The starting design, a 72-residue minibinder, lay with two helices against UPF0102 protein H0V04_02715 from an unclassified Chloroflexota bacterium. Every structure and outcome described here was computed, and none was measured.

Target sequence: MSIPTRAPRDPADPRTTRRRLGDRAESLVAGQLAALGWTVLAAGVRVGRDELDLVAIEPGLPPTLVFVEVRSRSDSRFGAPEETIDSAKLARTYRAAFSLLRERRLPDGRPLPPLRWRVDLVCVDARPPRPEDLTAIEVRHVRGIAPD

Starting design: DKKDSEEEEKLRIKKIMDAILALADDLLDEADHHHHDHHHHYEFLLLLYILMLEYNRAQSILQRLERRERRR

Folding the sequences together gives this model.
Amino acid sequence: MSIPTRAPRDPADPRTTRRRLGDRAESLVAGQLAALGWTVLAAGVRVGRDELDLVAIEPGLPPTLVFVEVRSRSDSRFGAPEETIDSAKLARTYRAAFSLLRERRLPDGRPLPPLRWRVDLVCVDARPPRPEDLTAIEVRHVRGIAPD
Amino acid sequence: DKKDSEEEEKLRIKKIMDAILALADDLLDEADHHHHDHHHHYEFLLLLYILMLEYNRAQSILQRLERRERRR
């Protein structure tokens, strides 16, 4: 065996479970944005050491390039309001955005549209009253989140 | 010539946008050297946000110039 198999992600591993929850929130948000006429360019995109949750285009005249940070509130220990997003995390989102703008390309090589841009925060409450009813999941969209 | 003047203005705007991106690179490099100092996370975020606003202002000007060119 010339290439040792890295241990595959164990379904019971807490890190795998947390990532699976985040992926579902990202997929839900991407679907809602698409239903609103947005074009979702990419999801879960690695830019250097950073990760962007969603890269999308909001329709308009002109359209806007939007980097969407998705936050899931599935645990009451993490019941902090959406307006208290960590400054360090948001700065990493801006870092990734500026890196893509400098390269003028998404990491997979597709061109990045030359548009004005912004960062949005979308908070997903993953504890709906009826877990099997996805229409009961509450989503809050903060457009153009700014420092303080 | 008006056409040449508009091309010069578009080039100037693009250079401003490139300069903004270069300043963002410098800020991000500085943040890496000071990432252990949590006092500076908010300050860097604020500066990056301002650079985003200035980039967008330049992009809007460039877009208006490009629309005028198409209408002629």

The binder's first helix ran alongside the target's helical residues Arg95, Phe98, Leu101 and Arg102. Its second covered the target's Tyr94 and Trp117 and reached the loops bearing Pro62, Arg116 and Pro147. Each trial edited the best design so far, called the parent sequence.

## Trial 1: D25K

Binder Asp25 formed a salt bridge with target Arg102. Relative to the starting design, D25K made a better predicted binder and gave the new parent sequence. Lys25 still lay against Arg102 but lost the bridge, so the contacts did not explain the gain.

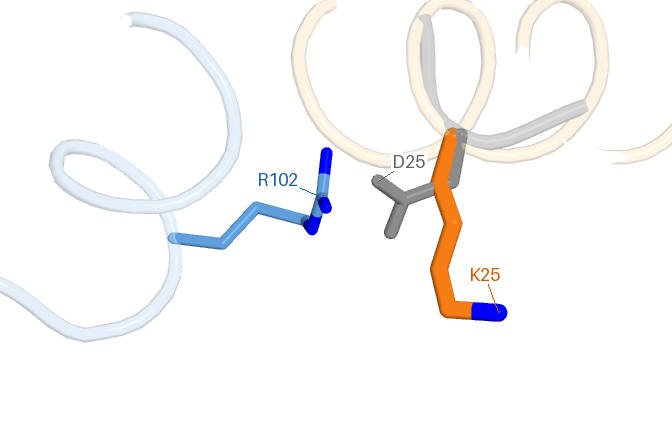
D25K beside target Arg102, with the old side chain gray, the new one orange and the target blue. Throughout, dashed lines are the polar contacts of just the one model drawn; the discussion ignores those that don't recur across predictions.

## Trial 2: L48I

Binder Leu48 rested on target Tyr94 and Phe98. The change to isoleucine was predicted to be neutral and was not retained. Ile48 kept both aromatic partners, suggesting that either aliphatic shape fitted, although some contacts elsewhere lapsed.

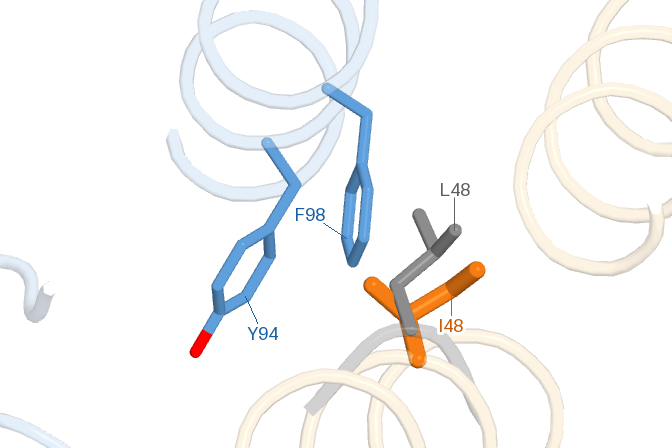
L48I with target Tyr94 and Phe98.

## Trial 3: K25Y and L45S

Binder Lys25 touched target Arg102, while Leu45 nestled among the target's Ser87, Leu90, Ala91, Tyr94 and Pro147. With both edits, predicted binding was greatly diminished. Tyr25 maintained its contact, but Ser45 reached only Ala91 and Pro147. An underfilled hydrophobic site was a plausible cause, though neither edit was tested alone.

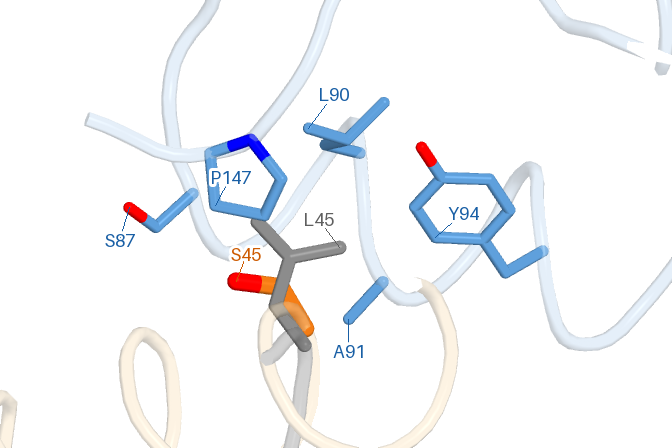
L45S with target Ser87, Leu90, Ala91, Tyr94 and Pro147.

## Trial 4: D32S and Q59Y

Binder Asp32 formed salt bridges with target Arg49 and Arg95. Binder Gln59 hydrogen-bonded to the target's Pro114 backbone and touched Leu115 and Arg116. After both edits, the modelled complex was about as stable as before, and the parent sequence stood. Ser32 made no lasting contact, while Tyr59 traded the hydrogen bond for packing against Pro114 and Pro62. Either the lost polar contacts mattered little or the ring compensated.

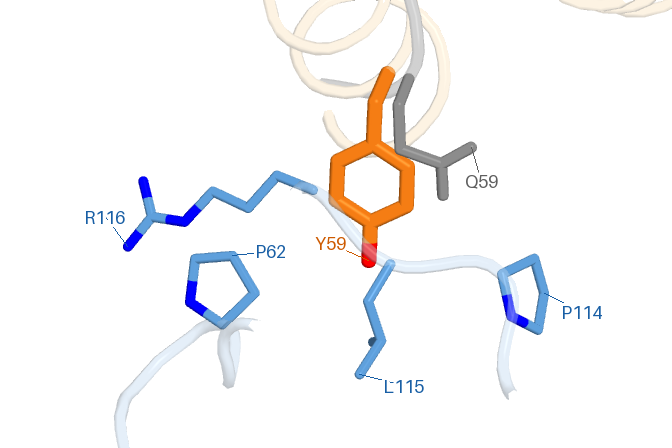
Q59Y with target Pro62, Pro114, Leu115 and Arg116.

## Trial 5: L21R

Binder Leu21 lay against target Phe98, Leu101 and Arg102. L21R made a far poorer predicted binder. Arg21 hydrogen-bonded to the Leu101 backbone but lost the packing with Phe98 and Leu101, and it approached target Arg104. Lost nonpolar contact and like-charge repulsion probably both contributed.

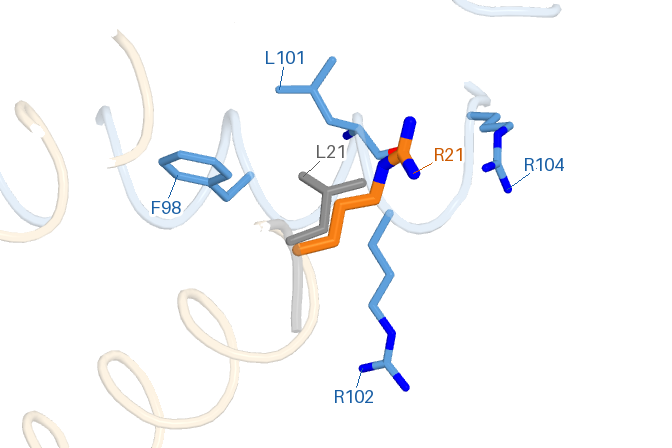
L21R with target Phe98, Leu101, Arg102 and Arg104.

## Trial 6: L28Q and L45E

Binder Leu28 touched target Arg95, and Leu45 occupied its site beside target Leu90 and Tyr94. The paired edits were computed to destabilize binding. Gln28 added hydrogen bonds to the target's Arg95 backbone and Arg102, while Glu45 gained one to Ser87 and kept most neighbours. The cost of burying a carboxylate in largely nonpolar surroundings may have outweighed these bonds, although its effect was not isolated.

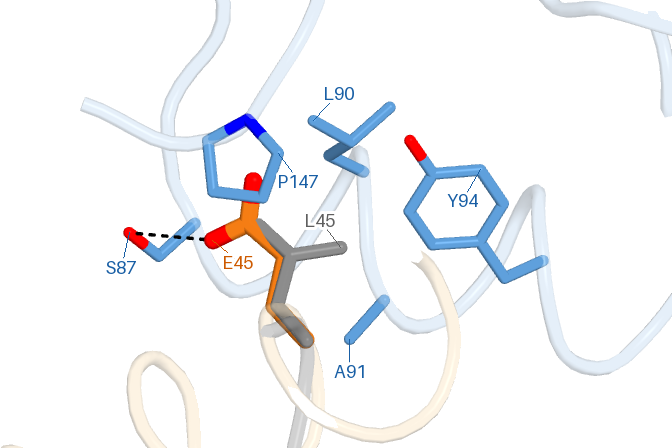
L45E with target Ser87, Leu90, Ala91, Tyr94 and Pro147.

## Trial 7: Y42E

Binder Tyr42 met target Pro147 and Asp148, hydrogen-bonding to the latter's backbone. With Y42E, predicted binding appeared unaffected, and the edit was set aside. Glu42 had no persistent partner, implying that the tyrosine's hold on the target's C-terminus was dispensable.

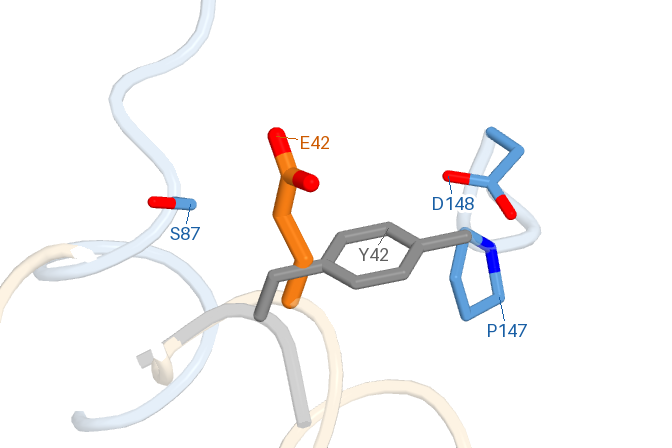
Y42E with target Ser87, Pro147 and Asp148.

## Trial 8: H41Q and L48I

Binder His41 touched target Ala88, and Leu48 lay on target Tyr94 and Phe98. With both replaced, the expected stability of the complex was about the same, so the parent sequence remained. Gln41 shifted to target Ser87, and Ile48 kept both rings. Since L48I alone had been neutral, position 41 also seemed tolerant.

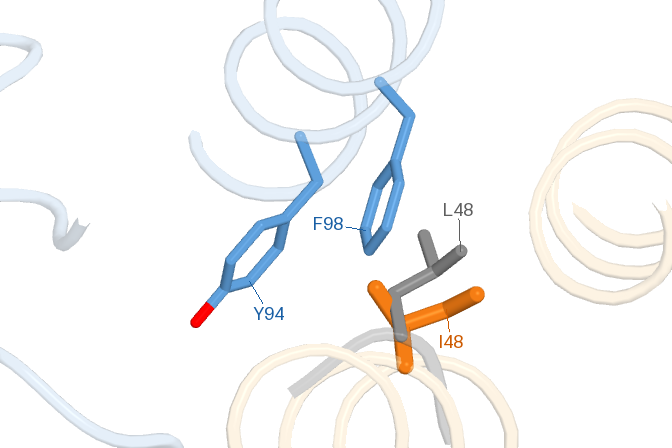
L48I with target Tyr94 and Phe98.

## Trial 9: A24G and D32P

Binder Ala24 sat against target Phe98, and Asp32 paired with target Arg49 and Arg95. The two edits produced a poorer predicted binder. Gly24 only grazed Arg95 and Phe98, and Pro32 lost both salt bridges. Those bridges had disappeared without net cost in trial 4, so the missing methyl group, or the tendency of glycine and proline to disrupt helices, seemed a likelier cause.

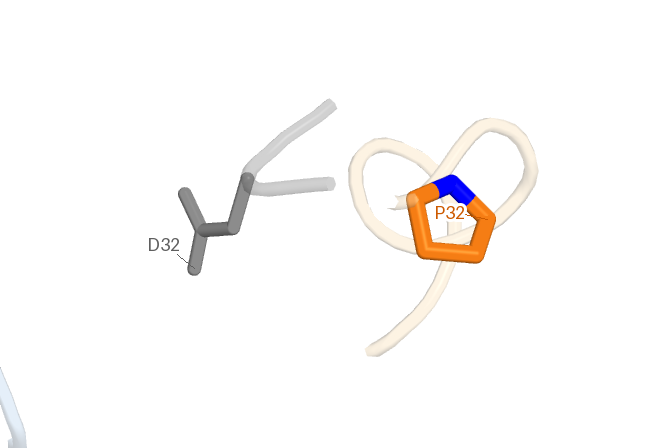
D32P, with the old binder laid onto the new pose and no target residue near enough to draw.

## Trial 10: L45E and Y49Q

Binder Leu45 and Tyr49 both touched target Pro147, with Leu45 also meeting Leu90 and Tyr94, and Tyr49 meeting Ala146. The combination was predicted to be strongly destabilizing. The binder could not be placed reliably, leaving its new contacts unknown. Making two neighbouring side chains polar probably undermined their shared hydrophobic patch.

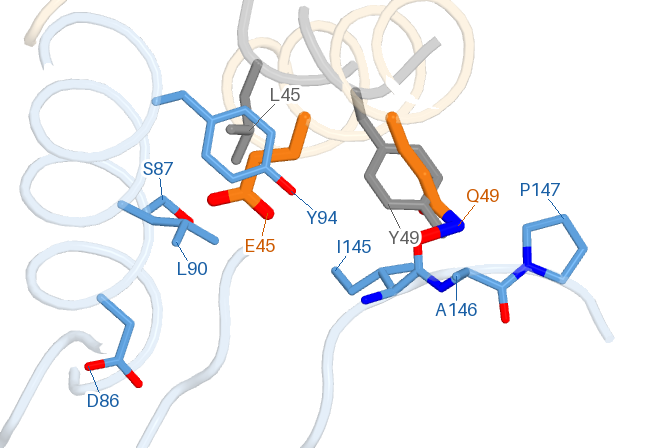
L45E and Y49Q with target Asp86, Ser87, Leu90, Tyr94, Ile145, Ala146 and Pro147.

## Trial 11: L21M and S60A

Binder Leu21 contacted target Phe98, Leu101 and Arg102, whereas Ser60 only brushed target Arg116. With these edits, modelled binding was diminished. Met21 kept the same partners, Ala60 had none, and binder Gln59 lost touch with Arg116. Flexible methionine may have fitted less snugly than leucine, but the contacts offered no clear explanation.

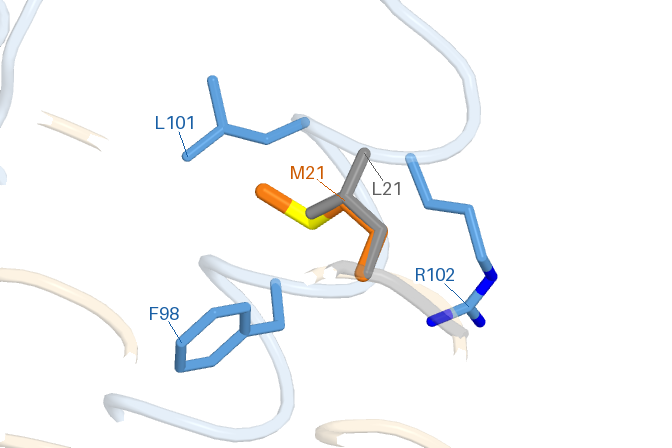
L21M with target Phe98, Leu101 and Arg102.

## Trial 12: A24K and L51I

Binder Ala24 rested against target Phe98, which binder Leu51 touched lightly. Once both were changed, the complex was expected to be much less stable. No trustworthy binding arrangement emerged. A long, charged lysine may have been unable to fit where alanine had, although a contribution from Ile51 could not be excluded.

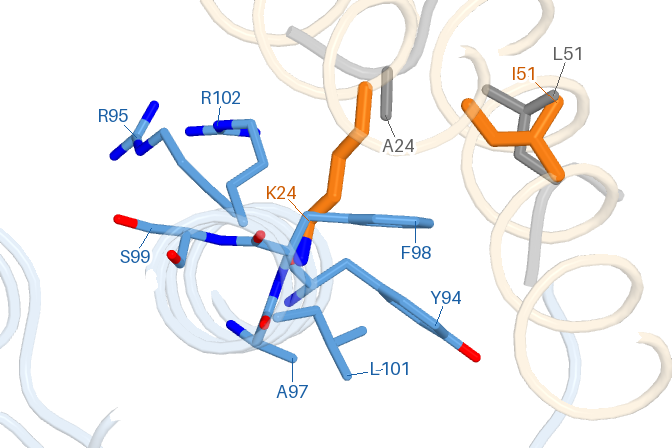
A24K and L51I laid onto the earlier design's pose, with target Tyr94, Arg95, Phe98, Leu101 and Arg102 among the residues drawn.

## Trial 13: L48Y

Binder Leu48 bore on the rings of target Tyr94 and Phe98. L48Y made a far poorer predicted binder, and its placement on the target became uncertain. Because isoleucine had been tolerated, tyrosine's larger ring or its hydroxyl was probably more than this space could accept.

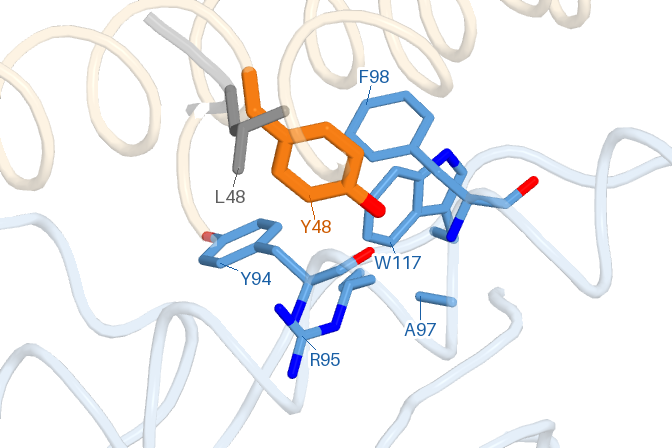
L48Y laid onto the earlier design's pose, with target Tyr94, Arg95, Ala97, Phe98 and Trp117.

## Trial 14: S60N

Binder Ser60 made glancing contact with target Arg116. S60N was computed to be neutral and was not kept. Asn60 was equally peripheral, probably too little engaged to matter.

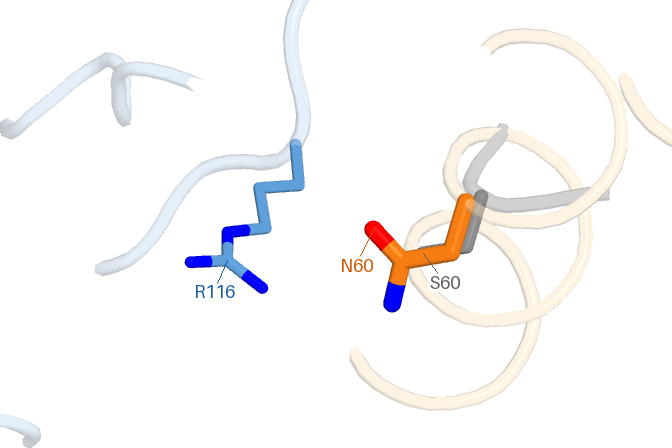
S60N beside target Arg116.

## Trial 15: L28E and Y42L

Binder Leu28 leaned on target Arg95, and Tyr42 held target Pro147 and Asp148. With both edits, predicted binding was enhanced, and this variant became the parent sequence. Glu28 stayed against Arg95 and formed a salt bridge with target Arg102, while Leu42 only skimmed the target. Elsewhere, binder Tyr49 met target Tyr94, binder Leu51 settled against target Phe98, and the Leu21 backbone hydrogen-bonded to Arg102. An acid between two arginines offered a plausible explanation, but neither edit could be credited alone.

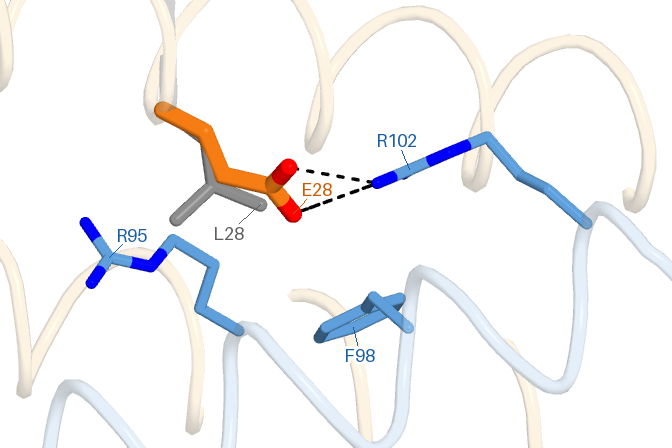
L28E with target Arg95, Phe98 and Arg102.

## Trial 16: S5A

Binder Ser5 had no regular contact with the target. With S5A, the modelled complex was about as stable as before, and the edit was dropped. Ala5 likewise stayed out of the interface, which probably explained the lack of effect.

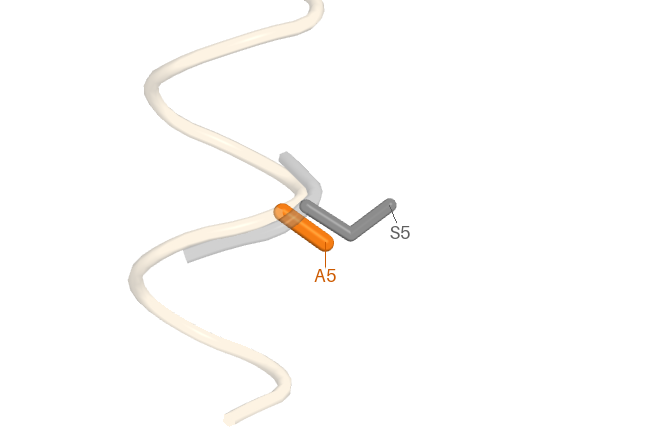
S5A, with no target residue near enough to draw.

## The resulting design and the target's preferences

The best design came from trial 15 and carried D25K, L28E and Y42L. It was predicted to bind better than the starting design, with a confidently modelled interface.

Final design: DKKDSEEEEKLRIKKIMDAILALAKDLEDEADHHHHDHHHHLEFLLLLYILMLEYNRAQSILQRLERRERRR

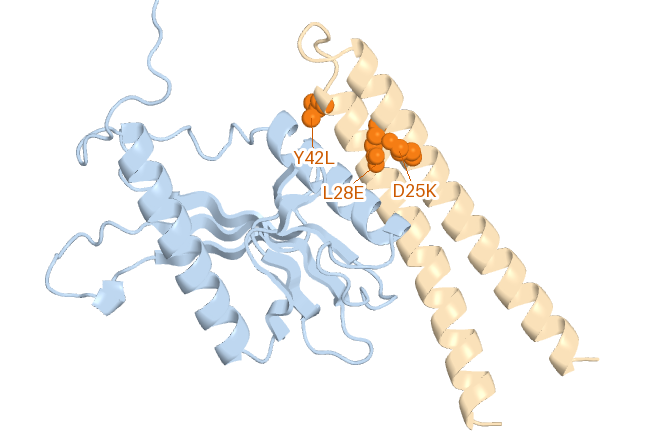
The final complex, with the target pale blue, the binder pale orange and the side chains differing from the start as orange spheres.

The predictions favored a close-fitting nonpolar core over the target's Leu90, Tyr94, Phe98 and Leu101. On the binder, this meant leucine at position 21 and leucine or isoleucine at 48. Paired edits also pointed, less certainly, to a small alanine at 24, leucine at 45 and tyrosine at 49. Binder Met52, Tyr55 and Asn56 contacted target Trp117 but were never varied.

At the arginine-rich rim, the predictions favored lysine over aspartate at binder position 25, and glutamate at 28 when accompanied by leucine at 42. Positions 5, 41, 42 and 60 accepted substitutions, as did 32 and 59 in the serine and tyrosine pair. The changes to avoid were arginine at 21, tyrosine at 48 and, on the evidence of pairs, polar residues at 45, lysine at 24, and glycine or proline in the first helix.